Engineer: The target is a HEPN domain-containing protein from Acidianus: MMLIRTSAEIYLEEADEFLNKGDLVDACEKYYKAARESIILLAYKYNIHGDNIEDIVTKLAEILGDNIISYWAGASLLYTARKELDAELIKMYRQDVVELVNLANEKFNS

The starting nanobody is: QVQLQESGGGLVQPGGSLRLSCAASGSISGISFNGWYRQVPGKERELVATISIGGGTNFADSARGRFTISRGNAKNTVYLQMNNLKPEDTAVYYCWSFRLGRFSSLTWGQGTQVTVSS

This is the structural model for those sequences.
């Protein structure tokens, strides 16, 4: 197999390890890092530029569909509220990060 | 900034219903999620429900099947319809709003008391 694991996938695995250990703030920070890296990989793939990551997400959504905005919002919630979230809420919004990581991996390997 | 005002709390008998409202004002553009937490004094707050701007909902197990969450037509009001209320639902209910932007923010309301007692 010549598939290359993305940095986003590695961050996602590290975040899951933190979550499993109950290190909730660190888990949220790593989930956000995985999501941010996914956006960067997608921006590279589609030659998208912007002044900030939100601008890039908006432009990517024009190509890939509005779901990317929703996934990015979930990842941003994890980071913004990281000191206030319990494990249940983190697991719910972890799914948004997974969607971004999978999308980036799909497009990066295609 | 976003400002949130809850209403609709009160005293209700077991098996009864209440509808909580959360009115948002201020810089409400960019709100991506709304939701409800509840807190019993001396305990950590508990997730109740979330709703995304696109209408997707999530519920804690304790609320699933009994509560619904919805957004008003103008997107500035969020509702929590609580049915078949039980004594363990007694808590202060807080709405919250997450605004996505260059500087994302999470805002909490003041809370509204719900008491379920015979």
């Amino acid at each position: 197999m010549m598939l290359i694991r993305t940095s986003a996938e590695i961050y996602l695995e590290e975040a899951d390890e933190f979550l499993n250990k109950g290190d909730l703030v660190d888990a949220c920070e790593k989930y956000y890092k995985a999501a941010r890296e996914s956006i960067i990989l997608l921006a590279y793939k589609y030659n998208i530029h912007g002044d900030n990551i939100e601008d890039i997400v908006t432009k990517l959504a024009e190509i890939l569909g509005d779901n990317i905005i929703s996934y990015w919002a979930g990842a941003s919630l994890l980071y913004t509220a990281r000191k206030e979230l319990d494990a249940e809420l983190i697991k719910m919004y972890r799914q948004d990060v997974v969607e971004l990581v999978n999308l980036a991996n799909e497009k990066f390997n295609s | 900034q976003v400002q949130l005002q809850e209403s609709g709390g009160g005293l209700v008998q077991p098996g009864g219903s209440l509808r909580l409202s959360c009115a948002a004002s201020g810089s409400i553009s960019g709100i991506s999620f709304n939701g409800w937490y509840r807190q019993v004094p001396g305990k950590e707050r508990e997730l109740v429900a979330t709703i995304s701007i696109g209408g997707g909902t999530n519920f804690a197990d304790s609320a699933r099947g009994r509560f619904t969450i919805s957004r008003g037509n103008a997107k500035n009001t969020v509702y929590l319809q609580m049915n078949n209320l039980k004594p363990e639902d007694t808590a202060v209910y807080y709405c919250w709003s997450f605004r996505l932007g260059r500087f994302s923010s999470l805002t909490w309301g003041q809370g509204t008391q719900v008491t379920v007692s015979s």

How does it sit?

Analyst: Mostly against helices. Numbering each chain sequentially, binder Phe33, Trp96, Phe98 and Leu100 cover the target surface around Ala73 and Leu77. Binder Thr50 hydrogen-bonds to target Tyr93, and framework Arg45 forms a salt bridge with target Glu84. All structures and binding outcomes here are computed predictions, not experimental measurements.

Engineer: What about F98L, L100R, S104E and S105G? Phe98 rests on target Ser76, Leu77 and Thr80, and Leu100 on Trp72 and Ala73. Ser104 grazes the target, while Ser105 has no steady contact.

Analyst: This variant ranks far lower and has no reliable pose. Shrinking one hydrophobic contact and charging another may be responsible, but the mutations can't be separated.

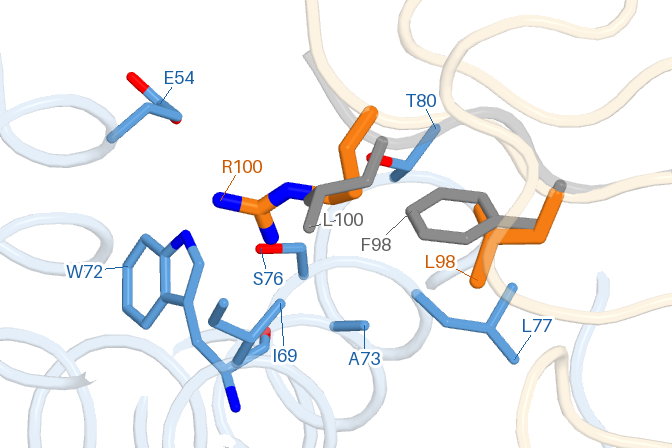
F98L and L100R overlaid on the starting pose near target Ala73 and Leu77, with old side chains gray, new ones orange and target residues blue. In every panel, a dashed line is a polar contact in that particular model; the text goes by what most predictions agree on, which may be fewer bonds.

Engineer: And F33M, N58I, L100M and S104R? Phe33 touches target Ala73, Gly74, Leu77 and Tyr93, and Asn58 touches Met92.

Analyst: It ranks lower, with its placement uncertain. Flexible methionines may fit less snugly than the residues they replace.

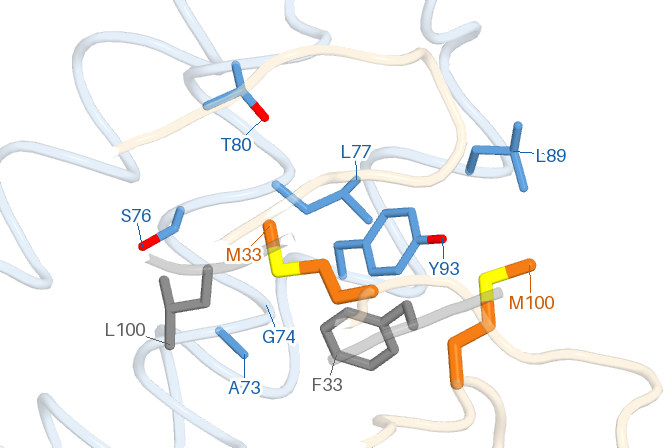
F33M and L100M near target Ala73, Leu77 and Tyr93.

Engineer: S105P alone, at that serine with no steady contact?

Analyst: Predicted affinity falls sharply, and no convincing pose emerges. Contacts don't explain it; proline may distort the CDR3 backbone.

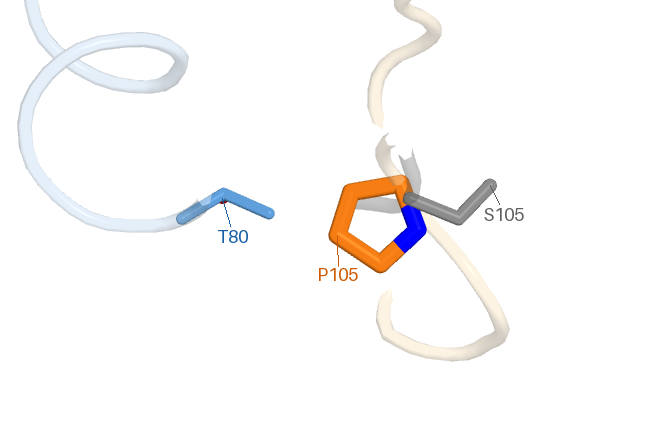
S105P overlaid on the starting pose near target Thr80.

Engineer: S32E, F33H, F59L and L100A? Besides the two packing residues, these replace Ser32, which brushes target Ala73, and Phe59, which brushes Met92.

Analyst: The variant ranks much lower, without a dependable pose. Losing hydrophobic cover over target Ala73 is one possible cause.

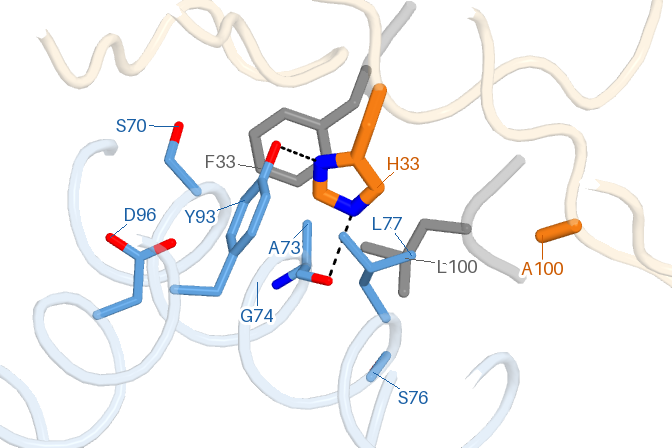
F33H and L100A near target Ala73, Leu77 and Tyr93.

Engineer: What does N58K do, where asparagine lies against target Met92?

Analyst: Predicted affinity rises, making this the current lead. Lysine keeps that packing and hydrogen-bonds to the Met92 backbone, perhaps thanks to its reach. Binder Asp61 also gains a backbone hydrogen bond to target Glu88, although the Arg45 salt bridge disappears.

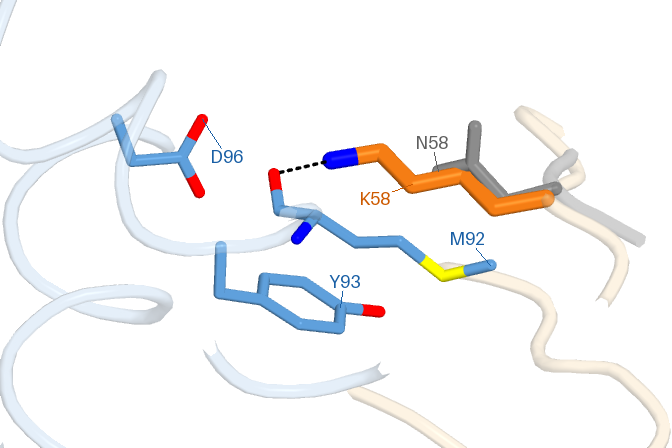
N58K beside target Met92, Tyr93 and Asp96.

Engineer: Now F33Y, T57A, S104P and L106F? Phe33 sits on the target's Ala73 patch, and Thr57 has no steady contact. Ser104 skims target Ser76 and Thr80, and Leu106 skims Leu77, Thr80, Ala81 and Glu84.

Analyst: It ranks far higher, and all four carry forward into the current lead. Tyr33 hydrogen-bonds to the target's Ser70 backbone, while Phe106 packs against Leu77, Ala81, Glu84 and Leu85. Ala57 and Pro104 add no contacts, though proline may stiffen CDR3. This variant alone can't apportion the credit.

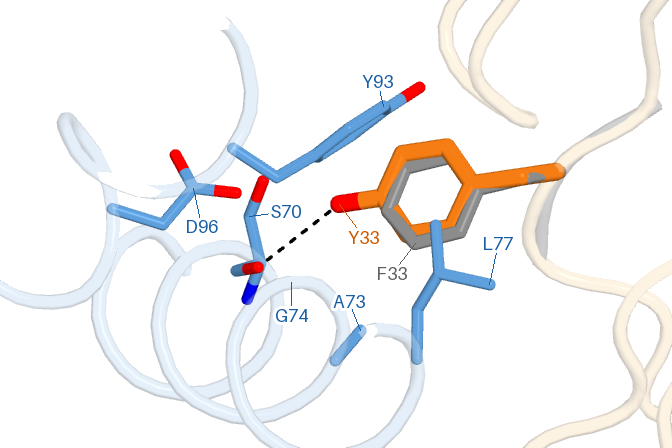
F33Y near target Ser70, Ala73, Leu77 and Tyr93.

Engineer: Y33F, G56N, F103N and P104S? Tyr33 has that Ser70 bond, Pro104 only light contact, and Gly56 and Phe103 nothing steady.

Analyst: This one ranks lower. Asn56 bonds to target Ser70 in place of Tyr33, but the pose shifts, and binder Tyr37 and Leu47 lose their hydrogen bonds to target Asp86. That rearrangement may be the cost.

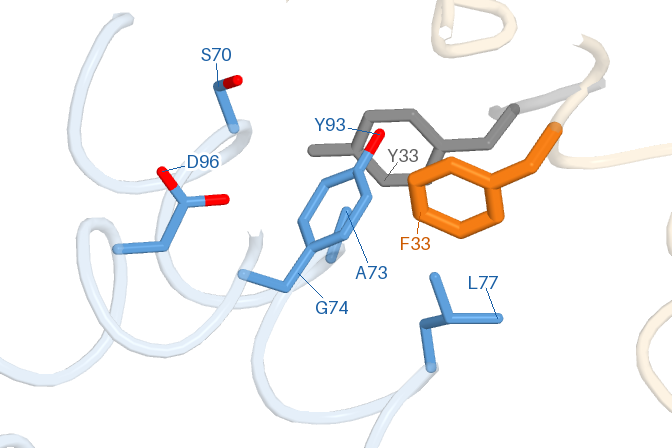
Y33F near target Ser70, Ala73 and Tyr93.

Engineer: And Y33F by itself, removing just the hydroxyl that meets target Ser70?

Analyst: Predicted affinity falls steeply. The ring keeps target Leu77 and Tyr93 but leaves Ala73, and the Asp86 bonds again vanish as the pose moves. The hydroxyl seems to help position the binder, and the previous variant's other mutations apparently softened its loss.

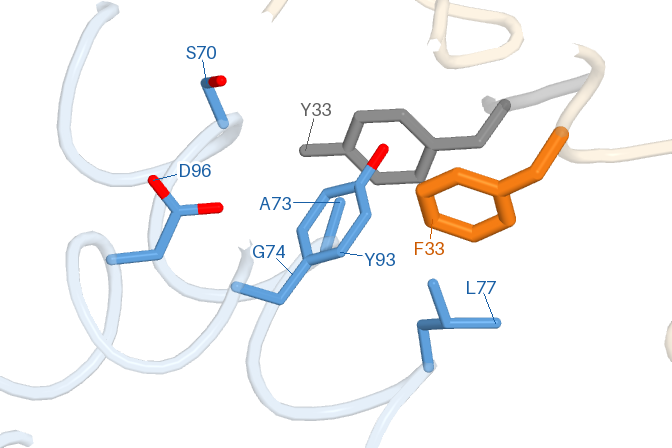
Y33F near target Ser70, Leu77 and Tyr93.

Engineer: P104L, where proline hardly reaches target Ser76 and Thr80?

Analyst: It ranks far lower, with no trustworthy pose. With so little contact to lose, proline's contribution is probably to loop shape.

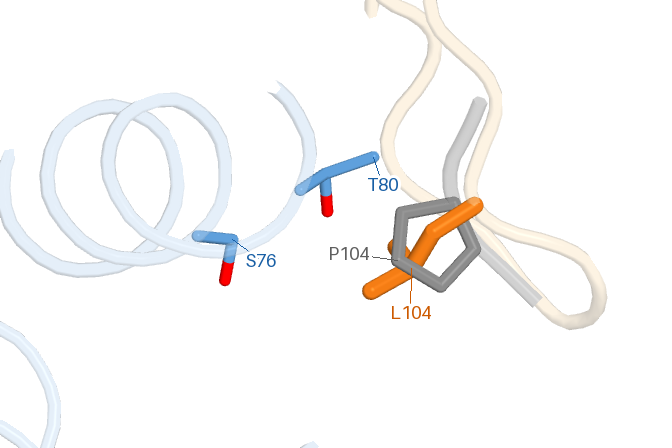
P104L beside target Ser76 and Thr80.

Engineer: F59W, G101S, P104T and F106V? Phe106 lies on the target's Ala81 patch. The others touch lightly: Phe59 at target Glu88 and Met92, Gly101 at Glu54, and Pro104 at Ser76 and Thr80.

Analyst: Predicted affinity falls a long way, and the placement is unresolved. Valine may be too short for that patch, though losing proline could also account for it.

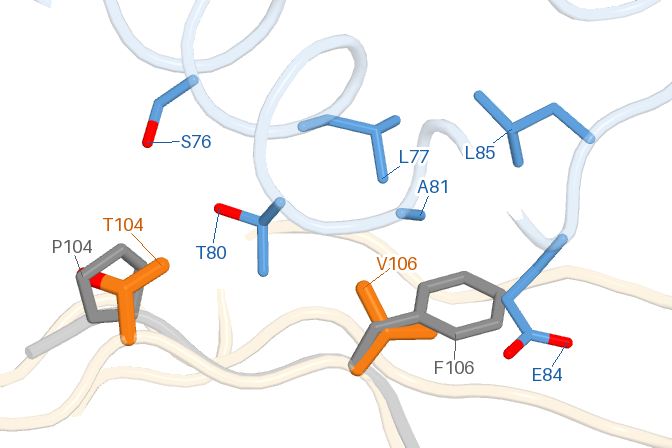
F106V and P104T overlaid on the lead's pose near target Thr80, Ala81 and Leu85.

Engineer: G101F, P104S, S105R and F106L? Three of those positions recur, and Ser105 now grazes target Thr80.

Analyst: The variant ranks much lower and lacks a settled pose. It removes both the proline and the Phe106 ring while adding bulk, so several causes are plausible.

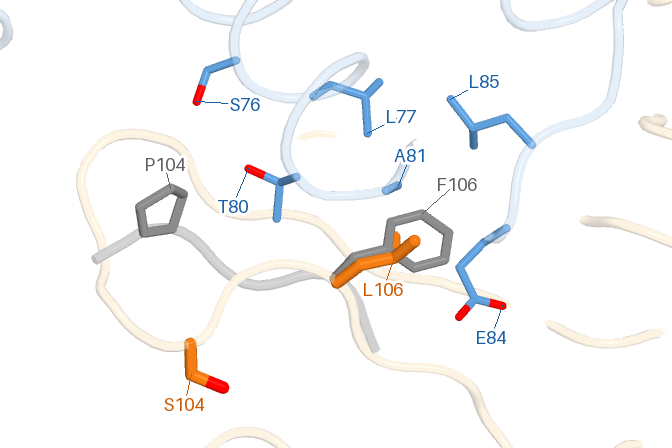
F106L and P104S overlaid on the lead's pose near target Leu77, Thr80 and Ala81.

Engineer: Y33S, F98Y, L100F and G101L? Tyr33 and Leu100 cover target Ala73, Phe98 covers Ser76, Leu77 and Thr80, and Gly101 brushes Glu54.

Analyst: It ranks far lower. Tyr98 adds hydrogen bonds to target Ser76 and Thr80, but Ser33 makes scant contact, Phe100 moves to Glu54, and Leu101 has no steady partner. The bonds to target Asp86 and Glu88 go too. The new polar contacts seemingly can't offset these losses.

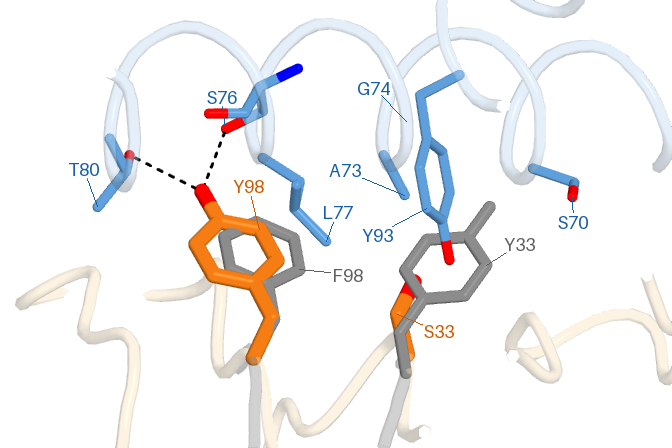
F98Y and Y33S near target Ser76, Leu77, Thr80 and Tyr93.

Engineer: F106H alone, replacing the ring against target Leu77, Ala81, Glu84 and Leu85?

Analyst: There is a large fall in predicted affinity, and no clear pose. Histidine is smaller and more polar, which suggests this patch prefers a big hydrophobic ring.

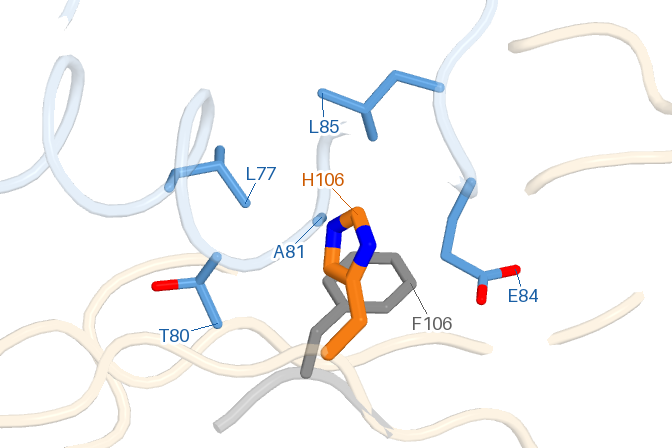
F106H overlaid on the lead's pose near target Leu77, Ala81 and Leu85.

Engineer: F59I, at the phenylalanine that skims target Glu88 and Met92?

Analyst: It ranks lower. Isoleucine still grazes Met92, and so small a contact change offers little explanation.

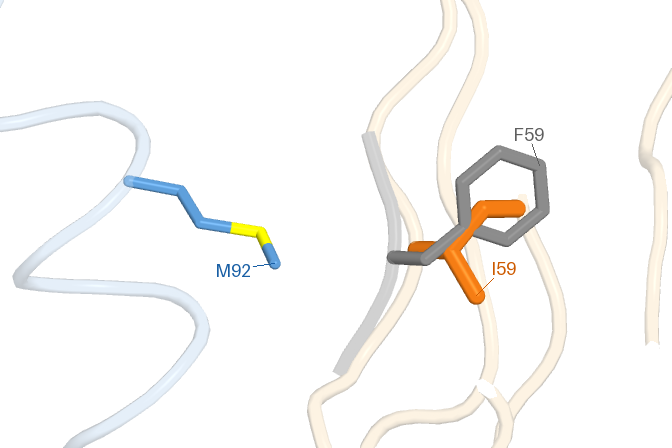
F59I beside target Met92.

Engineer: F98W, enlarging the ring on target Ser76, Leu77 and Thr80?

Analyst: Predicted affinity falls heavily, leaving the pose in doubt. Tryptophan may be too bulky to lie against this helix.

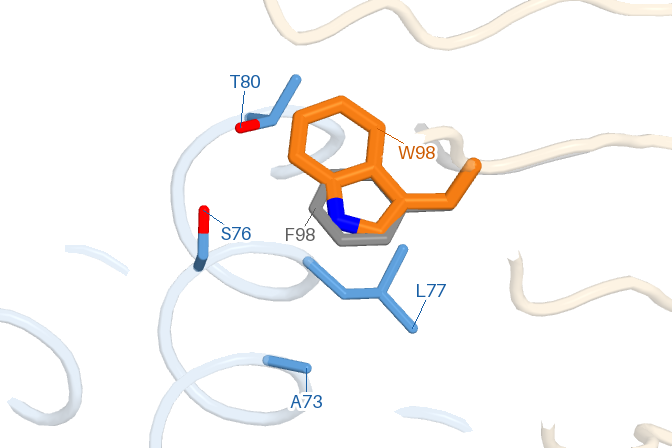
F98W overlaid on the lead's pose near target Ser76, Leu77 and Thr80.

Engineer: K58G, removing the side chain that rests on target Met92?

Analyst: It ranks about the same, so lysine stays. Glycine scarcely touches Met92, and binder Trp96 takes over from Phe106 at target Leu77. Despite its earlier benefit, lysine looks dispensable in this stronger predicted interface.

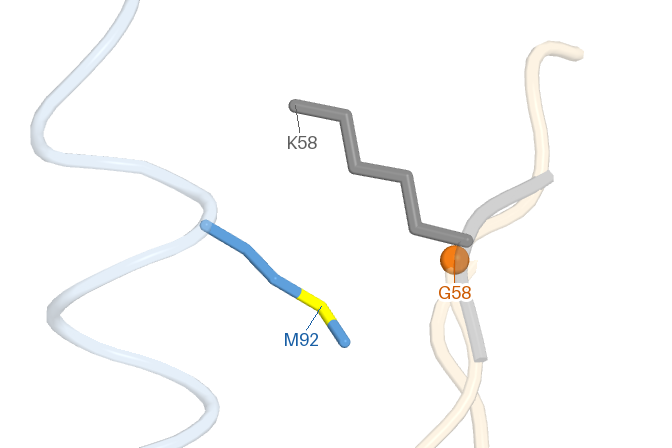
K58G beside target Met92.

Engineer: S32Y, where serine just reaches target Ala73?

Analyst: Predicted affinity rises, and this becomes the current lead. Tyr32 packs on Ala73, plausibly covering more of its nonpolar surface. Tyr33 loses its bond to target Ser70, so that bond isn't always required.

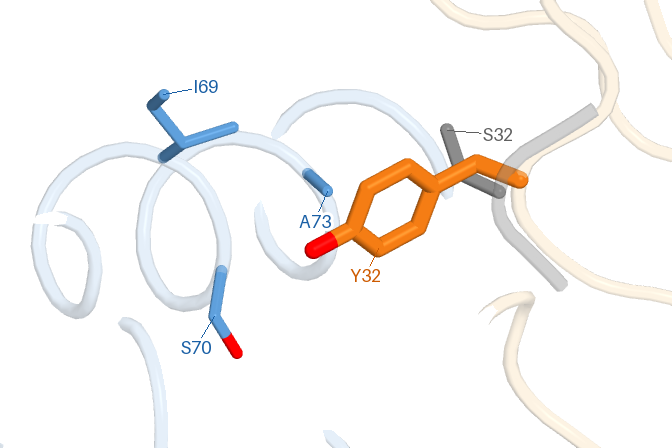
S32Y near target Ile69, Ser70 and Ala73.

Engineer: Y32H, swapping that ring on target Ala73?

Analyst: The ranking is essentially unchanged, and tyrosine stays. Histidine also packs on Ala73, suggesting either flat ring serves.

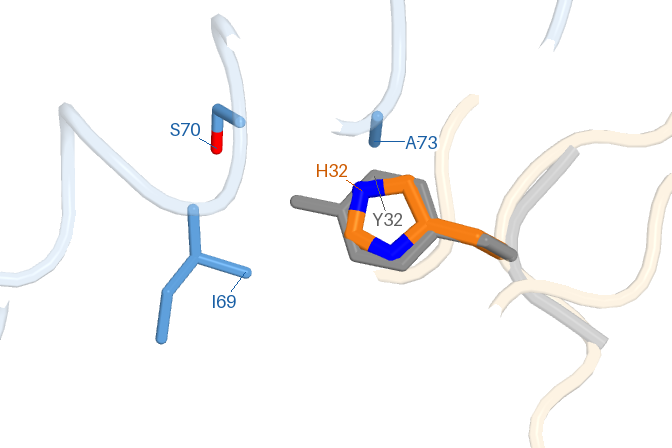
Y32H near target Ile69, Ser70 and Ala73.

Engineer: Which design is best overall?

Analyst: The one carrying S32Y, F33Y, T57A, N58K, S104P and L106F. It ranks far higher than the start, with a confidently predicted interface: QVQLQESGGGLVQPGGSLRLSCAASGSISGIYYNGWYRQVPGKERELVATISIGGGAKFADSARGRFTISRGNAKNTVYLQMNNLKPEDTAVYYCWSFRLGRFPSFTWGQGTQVTVSS

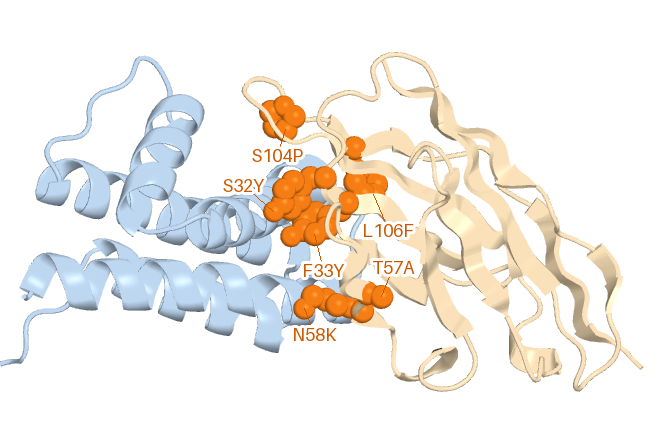
The final complex, with the target pale blue, the binder pale orange and side chains differing from the start as orange spheres.

Engineer: What does this target want from a binder?

Analyst: The predictions favor rings and hydrophobic side chains along the target helix from Ala73 to Glu84. On the binder, that means tyrosine or histidine at 32, tyrosine at 33, and phenylalanine at 98 and 106, supported by Trp96 and Leu100, although Leu100 is never changed alone. Hydrogen bonds complete the modelled interface: binder Tyr37 and Leu47 to target Asp86, Thr50 to Tyr93, and Trp108 to Glu84.

They also favor keeping Pro104 and Phe59 despite their sparse contacts, while position 58 accepts lysine or glycine. They argue against phenylalanine at 33, isoleucine at 59, tryptophan at 98, leucine at 104, proline at 105 and histidine at 106.